# Engineering a minibinder against a PE domain-containing protein

The target was a PE domain-containing protein.

Target sequence: MGEQGFRVEPGALRAYAALIEAQAERIAEIQSRLASVTLNSNDFGMLPDAQNLYQAYEEHAEVEQQNFADLGELLTDTAEGLQHSADNYESHDTAIASVYGGGR

Starting binder sequence: FLAVLIYALAPKAGLSDEEIERPVSKVSVLEQAFKDSPDGDVSDPETLKAIPGALDAFEKILDKI

Modelled complex:
Amino acid sequence: MGEQGFRVEPGALRAYAALIEAQAERIAEIQSRLASVTLNSNDFGMLPDAQNLYQAYEEHAEVEQQNFADLGELLTDTAEGLQHSADNYESHDTAIASVYGGGR
Amino acid sequence: FLAVLIYALAPKAGLSDEEIERPVSKVSVLEQAFKDSPDGDVSDPETLKAIPGALDAFEKILDKI
Repeated sequence: MGEQGFRVEPGALRAYAALIEAQAERIAEIQSRLASVTLNSNDFGMLPDAQNLYQAYEEHAEVEQQNFADLGELLTDTAEGLQHSADNYESHDTAIASVYGGGR
Repeated sequence: FLAVLIYALAPKAGLSDEEIERPVSKVSVLEQAFKDSPDGDVSDPETLKAIPGALDAFEKILDKI
């Protein structure tokens, strides 16, 4: 077993957290745009499968909105956790008390 | 279910079957990673890697509508 080589720089954690938060903001934008898009059976054309596709879309649309919202919240929480870890690394190694079971 | 959105949006965006395959593939990767997450945690590297590509696919399609 070699040396512990998985040291992570605080700046890399912050950059990664920023990228994750940016994705959460994109999700909110996409949700807003999807809510403004209304699909009717006419949008699927006259194809034999058009009604099946429209029905599947209608059945899943509400779940899709919730999944996007849940994903956005998870990304925000992940970004906050990475920023917290970066703060700990920039502090002294013995600066211990800032994390209380991740309950924030 | 995310792939259903791509199939529903593609006719409005004027995408051919070939043009649909790439967006569906990107969204399917995200959908699979999200469903396979052991605790719904998005910190999994596969899930985090799939998110930008899937969002790009949705944004590009919505831009054409």

All structures and effects on binding described here were computational predictions, not measurements.

## Mutant 1: F1P

Against the starting design, F1P was predicted to bind better. Phe1, at the binder's N-terminus, had rested against target Glu64 and Asn67, whereas proline only grazed Glu64. Elsewhere, binder Leu55 reached target Phe68 and binder Pro52 drew back from target Gln23, so the benefit may have come from a shift in seating. This mutant became the parent, the design on which further replacements were made.

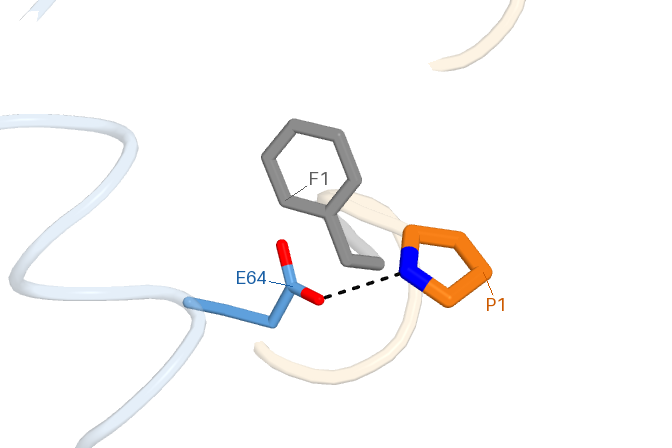
F1P beside target Glu64, with the old binder laid onto the new pose, the old side chain gray, the new one orange and target residues blue. These views use one predicted model apiece and draw its polar contacts as dashes; a bond that most other predictions lack is treated as absent in the text.

## Mutant 2: V42S and L55Q

Together, V42S and L55Q were a large predicted setback. Binder Val42, in a loop, had touched target Leu71, Leu74 and Leu75, while Leu55 in binder helix 3 had met target Gln23, Arg26, Ile27, Ile30 and Phe68. The mutant could not be placed reliably. Polar side chains may have suited these largely hydrophobic sites poorly, but neither replacement could be blamed alone. The parent was kept.

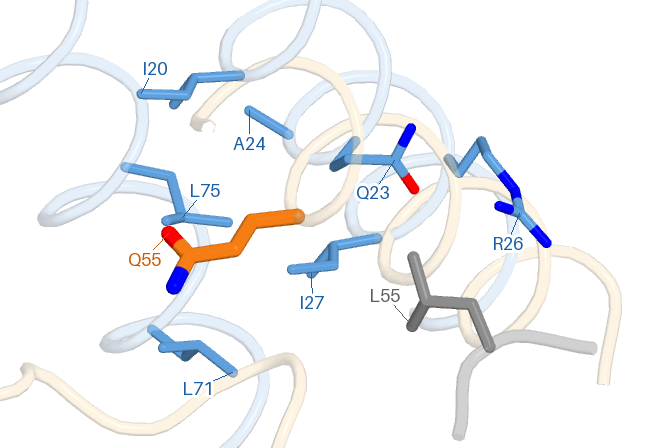
L55Q laid onto the parent's pose, near target Gln23, Arg26 and Ile27.

## Mutant 3: D56Q and F58K

When D56Q and F58K were made, predicted affinity fell steeply. In binder helix 3, Asp56 had formed a salt bridge with target Arg26, and Phe58 had lain against target Ile30 and Phe68. No dependable complex emerged. Losing the charge pair, putting a charge on a hydrophobic patch, or both could have been responsible. Both replacements were discarded.

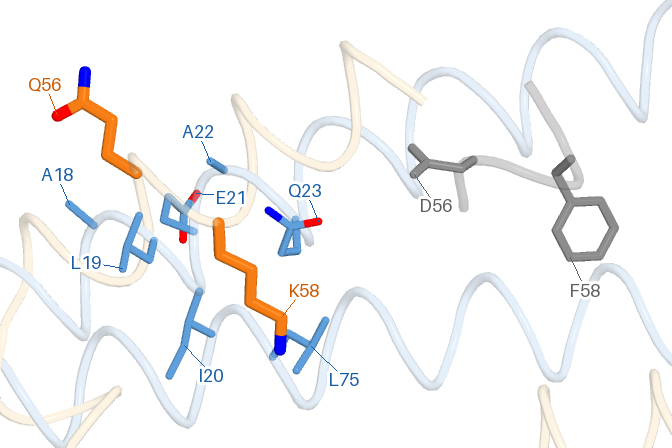
D56Q and F58K laid onto the parent's pose, with target Leu19, Ile20, Gln23 and Leu75.

## Mutant 4: L5R and D63W

Applied to the parent, L5R and D63W strongly disfavored predicted binding. Leu5 in binder helix 1 had contacted target Glu64, and Asp63 in binder helix 3 had made a salt bridge with target Arg33. The mutant's position was too uncertain to show what either new side chain did, and their effects could not be separated. The parent stood.

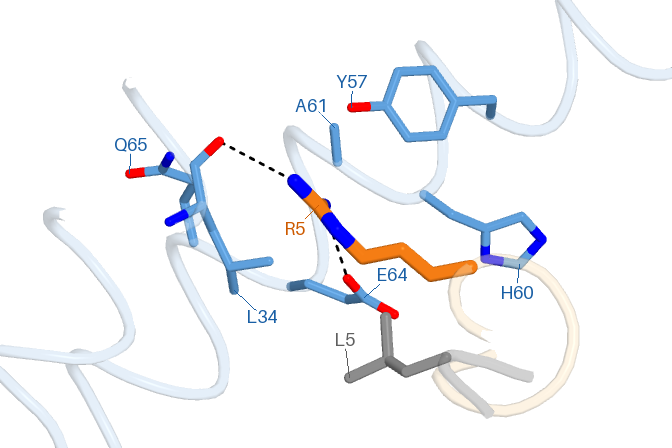
L5R among target Tyr57, His60, Ala61 and Glu64.

## Mutant 5: V42P

The V42P mutant was computed to be about equivalent to the parent. Proline in this binder loop kept valine's contacts with target Leu74 and Leu75 but not Leu71, and binder Leu55 lost target Gln23. Another small nonpolar residue apparently served this leucine patch about as well. Valine was retained.

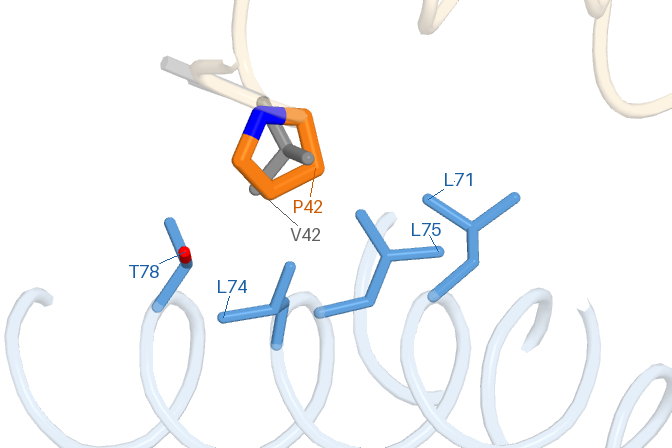
V42P beside target Leu71, Leu74, Leu75 and Thr78.

## Mutant 6: D41Y

D41Y amounted to a neutral change in predicted binding. Binder loop residue Asp41 had no lasting partner, whereas tyrosine reached target Thr78. Binder Leu2, Leu30 and Phe34 picked up target Phe68, Leu71 and Asp70, respectively, while binder Val42 lost target Leu75. The added contacts brought no clear advantage, and the replacement was not kept.

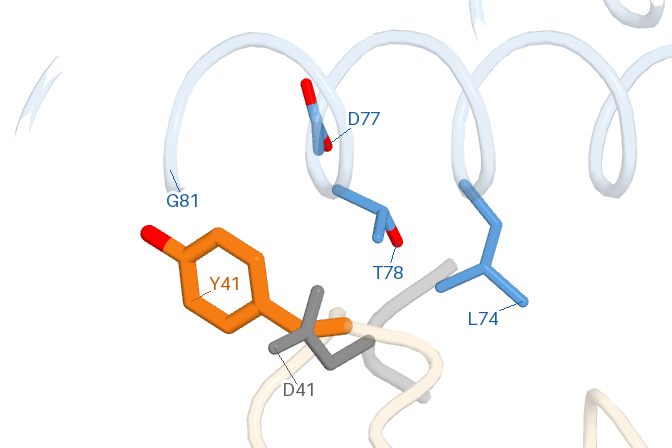
D41Y near target Leu74, Asp77 and Thr78, with the old binder laid onto the new pose.

## Mutant 7: P52M

With P52M, predicted affinity climbed. Pro52 in binder helix 3 had only brushed target Gln23 and Arg26, but methionine settled against target Leu19 and Gln23. Its longer, flexible side chain probably filled the site better, and removing proline may also have steadied the helix.

Elsewhere, binder Phe34 met target Leu71, and binder Ser43 gained a backbone hydrogen bond to target Tyr16. Binder Leu2 traded its backbone hydrogen bond to target Glu64 for contact with target Phe68, and binder Ile51 left target Gln23. This mutant became the parent.

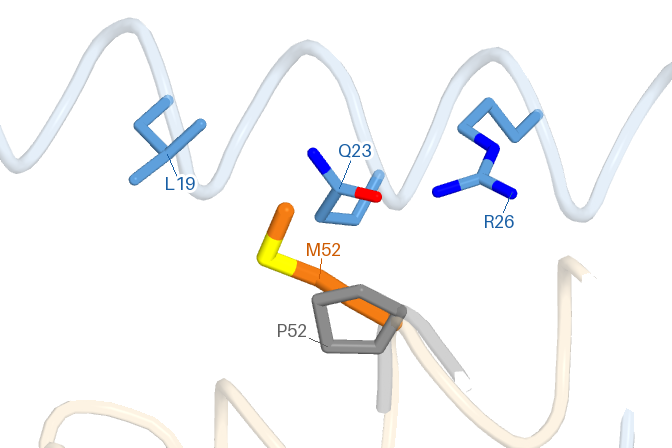
P52M beside target Leu19, Gln23 and Arg26.

## Mutant 8: F58I

On the new parent, F58I was predicted to be binding-neutral. Isoleucine touched target Ile30 and Phe68 as phenylalanine had, suggesting that a hydrophobic side chain sufficed without an aromatic ring. Binder Leu5 meanwhile shifted from target Ala61 and Glu64 to Leu34. The parent kept Phe58.

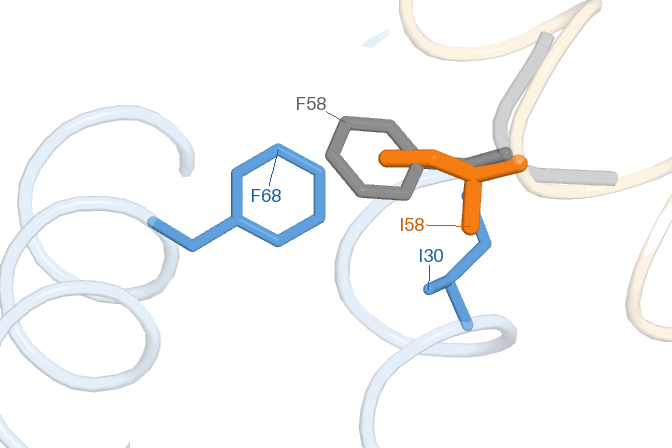
F58I beside target Ile30 and Phe68.

## Mutant 9: L5Q

Compared with the parent, L5Q was expected to bind about equally well. Binder Leu5 had touched target Ala61 and Glu64, and glutamine held only Glu64. In this background, leucine seemed to contribute little that a neutral polar residue could not supply. The parent was unchanged.

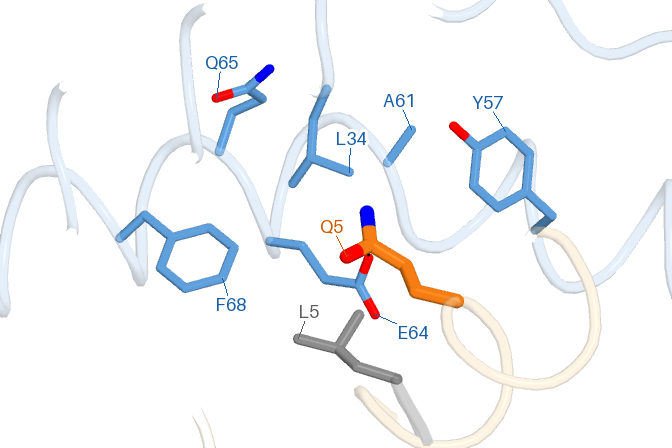
L5Q among target Leu34, Tyr57, Ala61 and Glu64.

## Mutant 10: P1Y and L2V

The computed result for P1Y with L2V was a large setback. Binder Tyr1 leaned on target Glu64, which proline had only skimmed. Binder Val2 kept leucine's contact with target Phe68 and added packing and a backbone hydrogen bond to Glu64. Binder Leu5 also gained target Tyr57, and binder Lys12 gained target Asp43. These contacts did not explain the loss, and the pair was dropped.

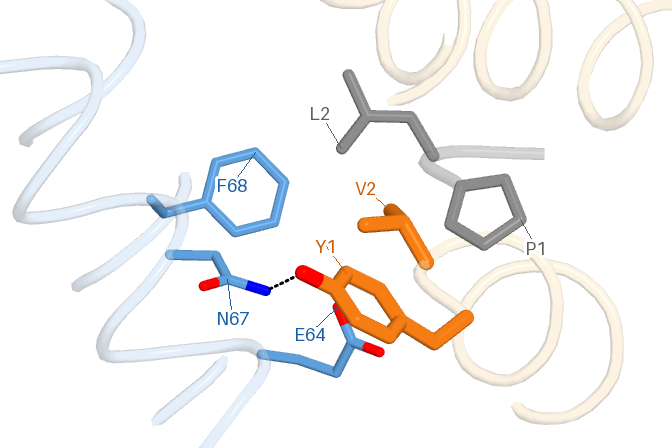
P1Y and L2V beside target Glu64, Asn67 and Phe68.

## Mutant 11: D63Y

When D63Y was made, predicted affinity was essentially preserved. The salt bridge from binder Asp63 to target Arg33 disappeared, and tyrosine found no steady partner. Binder Leu2 regained its backbone hydrogen bond to target Glu64, and binder Lys12 touched target Asp43. The bridge was perhaps dispensable, or offset by these gains. Aspartate stayed.

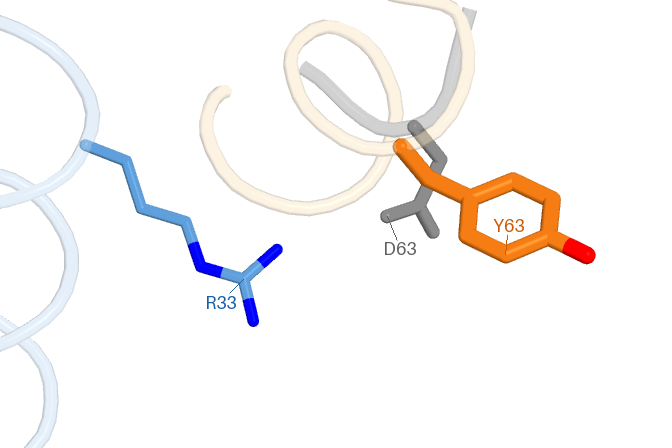
D63Y beside target Arg33.

## Mutant 12: M52F

Introduced into the parent, M52F disfavored modelled binding. Phenylalanine kept methionine's contact with target Gln23 but lost Leu19. Binder Leu9, Leu48 and Leu55 also lost target Leu34, Leu19 and Gln23, respectively, although binder helix 1 gained contacts with target Ala56, Tyr57 and His60. The rigid ring probably fitted less well than a flexible chain, and methionine was retained.

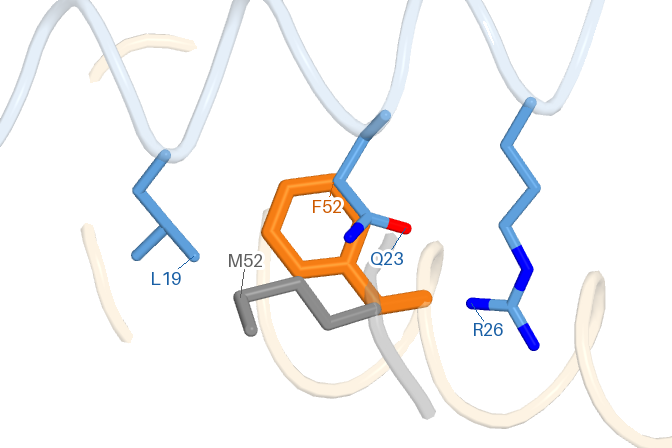
M52F beside target Leu19, Gln23 and Arg26.

## Mutant 13: V4L

Set against the parent, V4L came out about level in predicted binding. Valine and leucine at this position in binder helix 1 both rested on target His60, while binder Leu5 lost target Ala61. The larger side chain found no new partner and was not adopted.

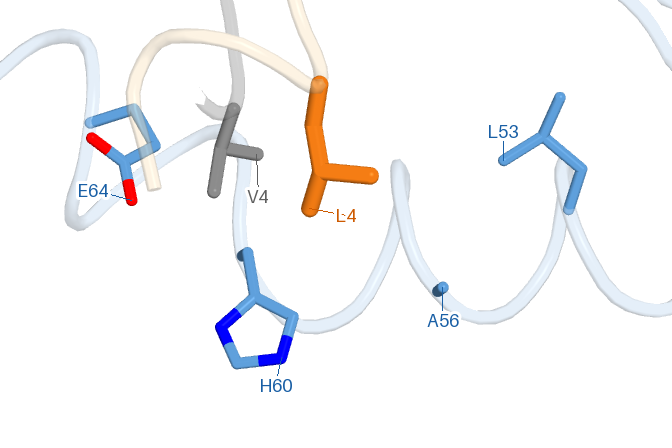
V4L near target Leu53, Ala56, His60 and Glu64.

## Mutant 14: V4W and L55E

Taken together, V4W and L55E were a neutral change in the prediction. Binder Trp4 touched target His60, as valine had. Binder Glu55 kept leucine's contacts with target Gln23, Arg26, Ile27 and Ile30 and added a salt bridge to Arg26. That pairing may have offset the cost of a charge beside two isoleucines, although neither replacement was isolated. The parent remained.

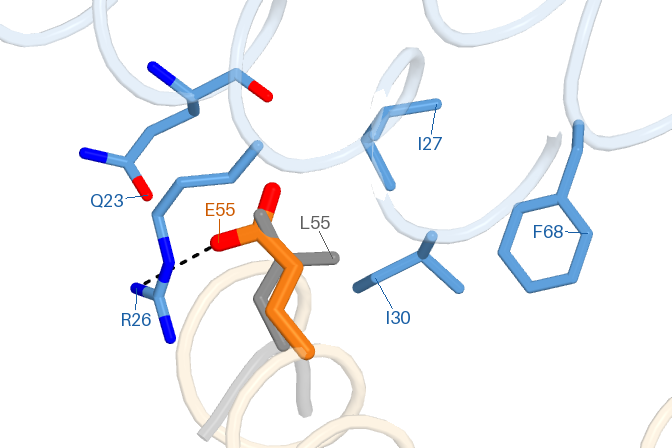
L55E among target Gln23, Arg26, Ile27 and Ile30.

## Mutant 15: L55I

With L55I, expected affinity held about steady. Isoleucine met the same target residues as leucine, namely Gln23, Arg26, Ile27 and Ile30, and binder Leu2 gained a backbone hydrogen bond to target Glu64. The site appeared to tolerate altered branching. The parent kept Leu55.

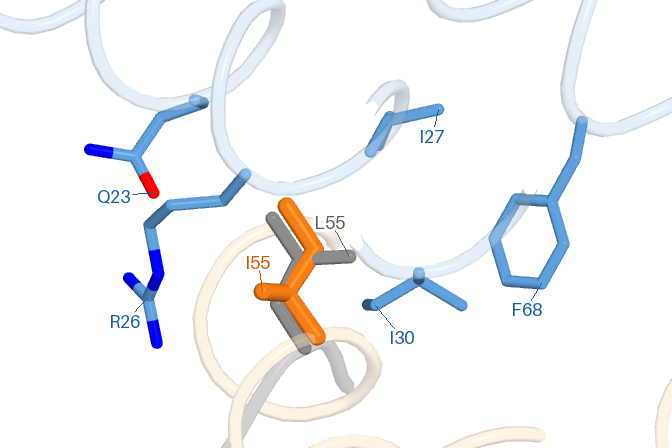
L55I among target Gln23, Arg26, Ile27 and Ile30.

## Mutant 16: F58N

Applied to the parent, F58N weighed heavily against predicted binding. Binder Phe58 had covered target Ile30 and Phe68, and with asparagine no reliable binding arrangement was found. Since isoleucine had been tolerated and the lysine-containing mutant had fared badly, this position probably needed a sizeable hydrophobic side chain. The replacement was rejected.

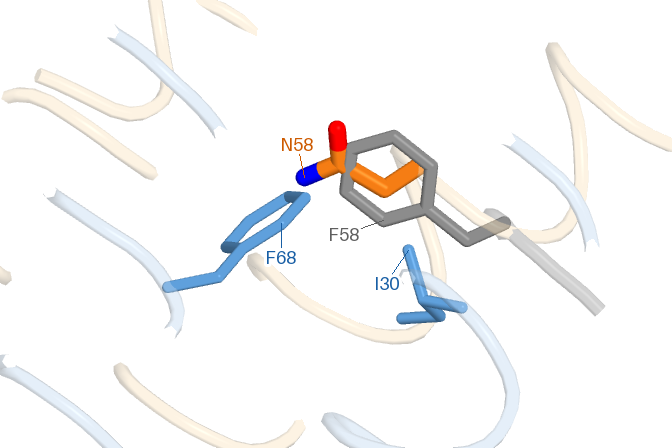
F58N beside target Ile30 and Phe68.

## Mutant 17: A8G and S37M

Relative to the parent, A8G with S37M was predicted to bind better. In binder helix 1, glycine kept only a trace of alanine's contact with target Tyr57. Binder loop residue Ser37 had lacked a stable partner, but methionine lay across target Asp70, Leu71 and Leu74, and binder Phe34 gained target Asn67 and Phe68. This new packing was a plausible cause, although the two replacements were not tested separately. Both entered the parent.

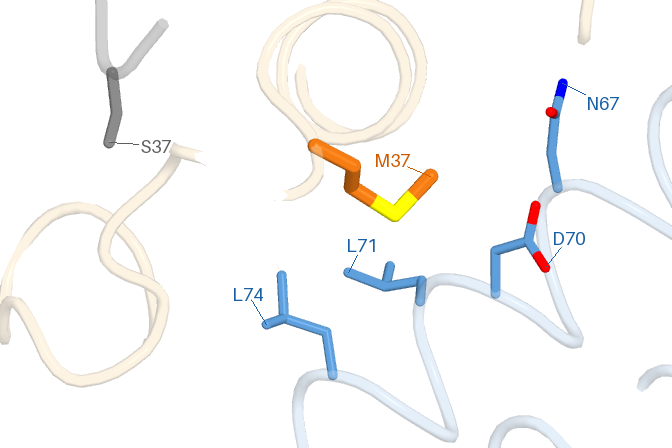
S37M near target Asp70, Leu71 and Leu74, with the old binder laid onto the new pose.

## Mutant 18: L5Q

Repeated on the new parent, L5Q was a predicted setback. Binder Leu5 now contacted target Tyr57, His60, Ala61 and Glu64, and glutamine lost His60. A salt bridge from binder Lys12 to target Asp43 and a contact from binder Leu62 to target Leu34 did not compensate. Leucine was more enclosed here than in the earlier parent, which may explain why a once neutral replacement now carried a cost. Leucine stayed.

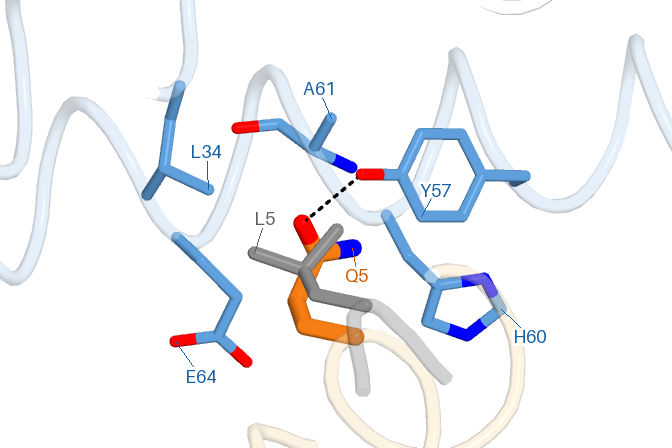
L5Q among target Tyr57, His60, Ala61 and Glu64.

## Mutant 19: K12W

When K12W was made, computed affinity dropped sharply. Lys12 in binder helix 1 had scarcely reached target Val37. Tryptophan pressed against target Val37, Ser41 and Phe44, while binder Met37 lost target Leu74. The bulky ring may have disturbed the binder's seating, but the contacts did not account for so large a decline. The parent was kept.

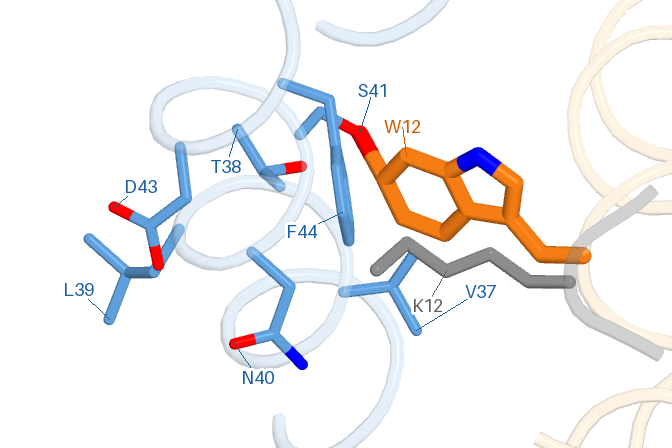
K12W near target Val37, Ser41 and Phe44.

## The final design

The best design was mutant 17, which carried F1P, A8G, S37M and P52M. Its interface was modelled with confidence, and it was predicted to bind far better than the starting design.

Final binder sequence: PLAVLIYGLAPKAGLSDEEIERPVSKVSVLEQAFKDMPDGDVSDPETLKAIMGALDAFEKILDKI

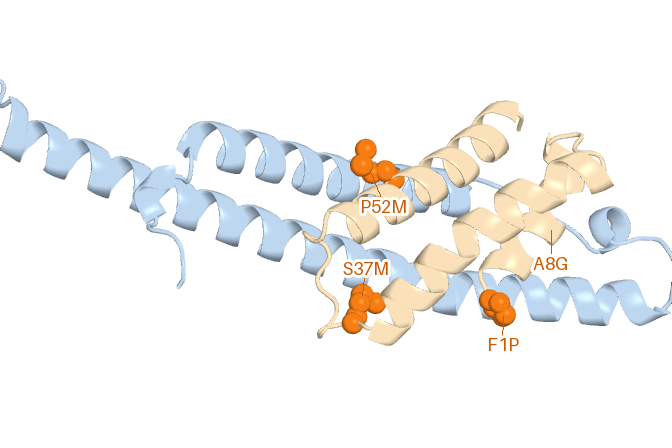
The whole final complex, with the target pale blue, the binder pale orange and side chains that differ from the start as orange spheres.

## What the predictions favored

The predictions favored broad hydrophobic coverage of the target's helices. Binder position 58 called for a sizeable nonpolar residue, phenylalanine or isoleucine, against target Ile30 and Phe68. Position 52 did best with flexible methionine against target Leu19 and Gln23, and position 5, in the final background, with leucine against target Tyr57, His60, Ala61 and Glu64. Proline was favored over phenylalanine at position 1. Binder Met37, lying over target Leu71 and Leu74, was favored in combination with binder Gly8.

Other binder positions allowed some choice. Valine or proline at 42 suited the target's leucine patch, and valine or leucine served at 4. Position 55 accepted leucine or isoleucine, or glutamate paired with target Arg26 when V4W accompanied it. Binder Asp56 and Glu59 formed salt bridges with that arginine, though neither was tested alone, while the bridge from binder Asp63 could be lost at little predicted cost.

The replacements to avoid were a polar residue at 58, phenylalanine at 52, tryptophan at 12 and glutamine at a well-enclosed position 5, along with the pairs V42S with L55Q, D56Q with F58K, L5R with D63W, and P1Y with L2V. Extra bulk or extra contacts did not reliably improve predicted binding, which seemed to depend more on how each side chain fitted its site.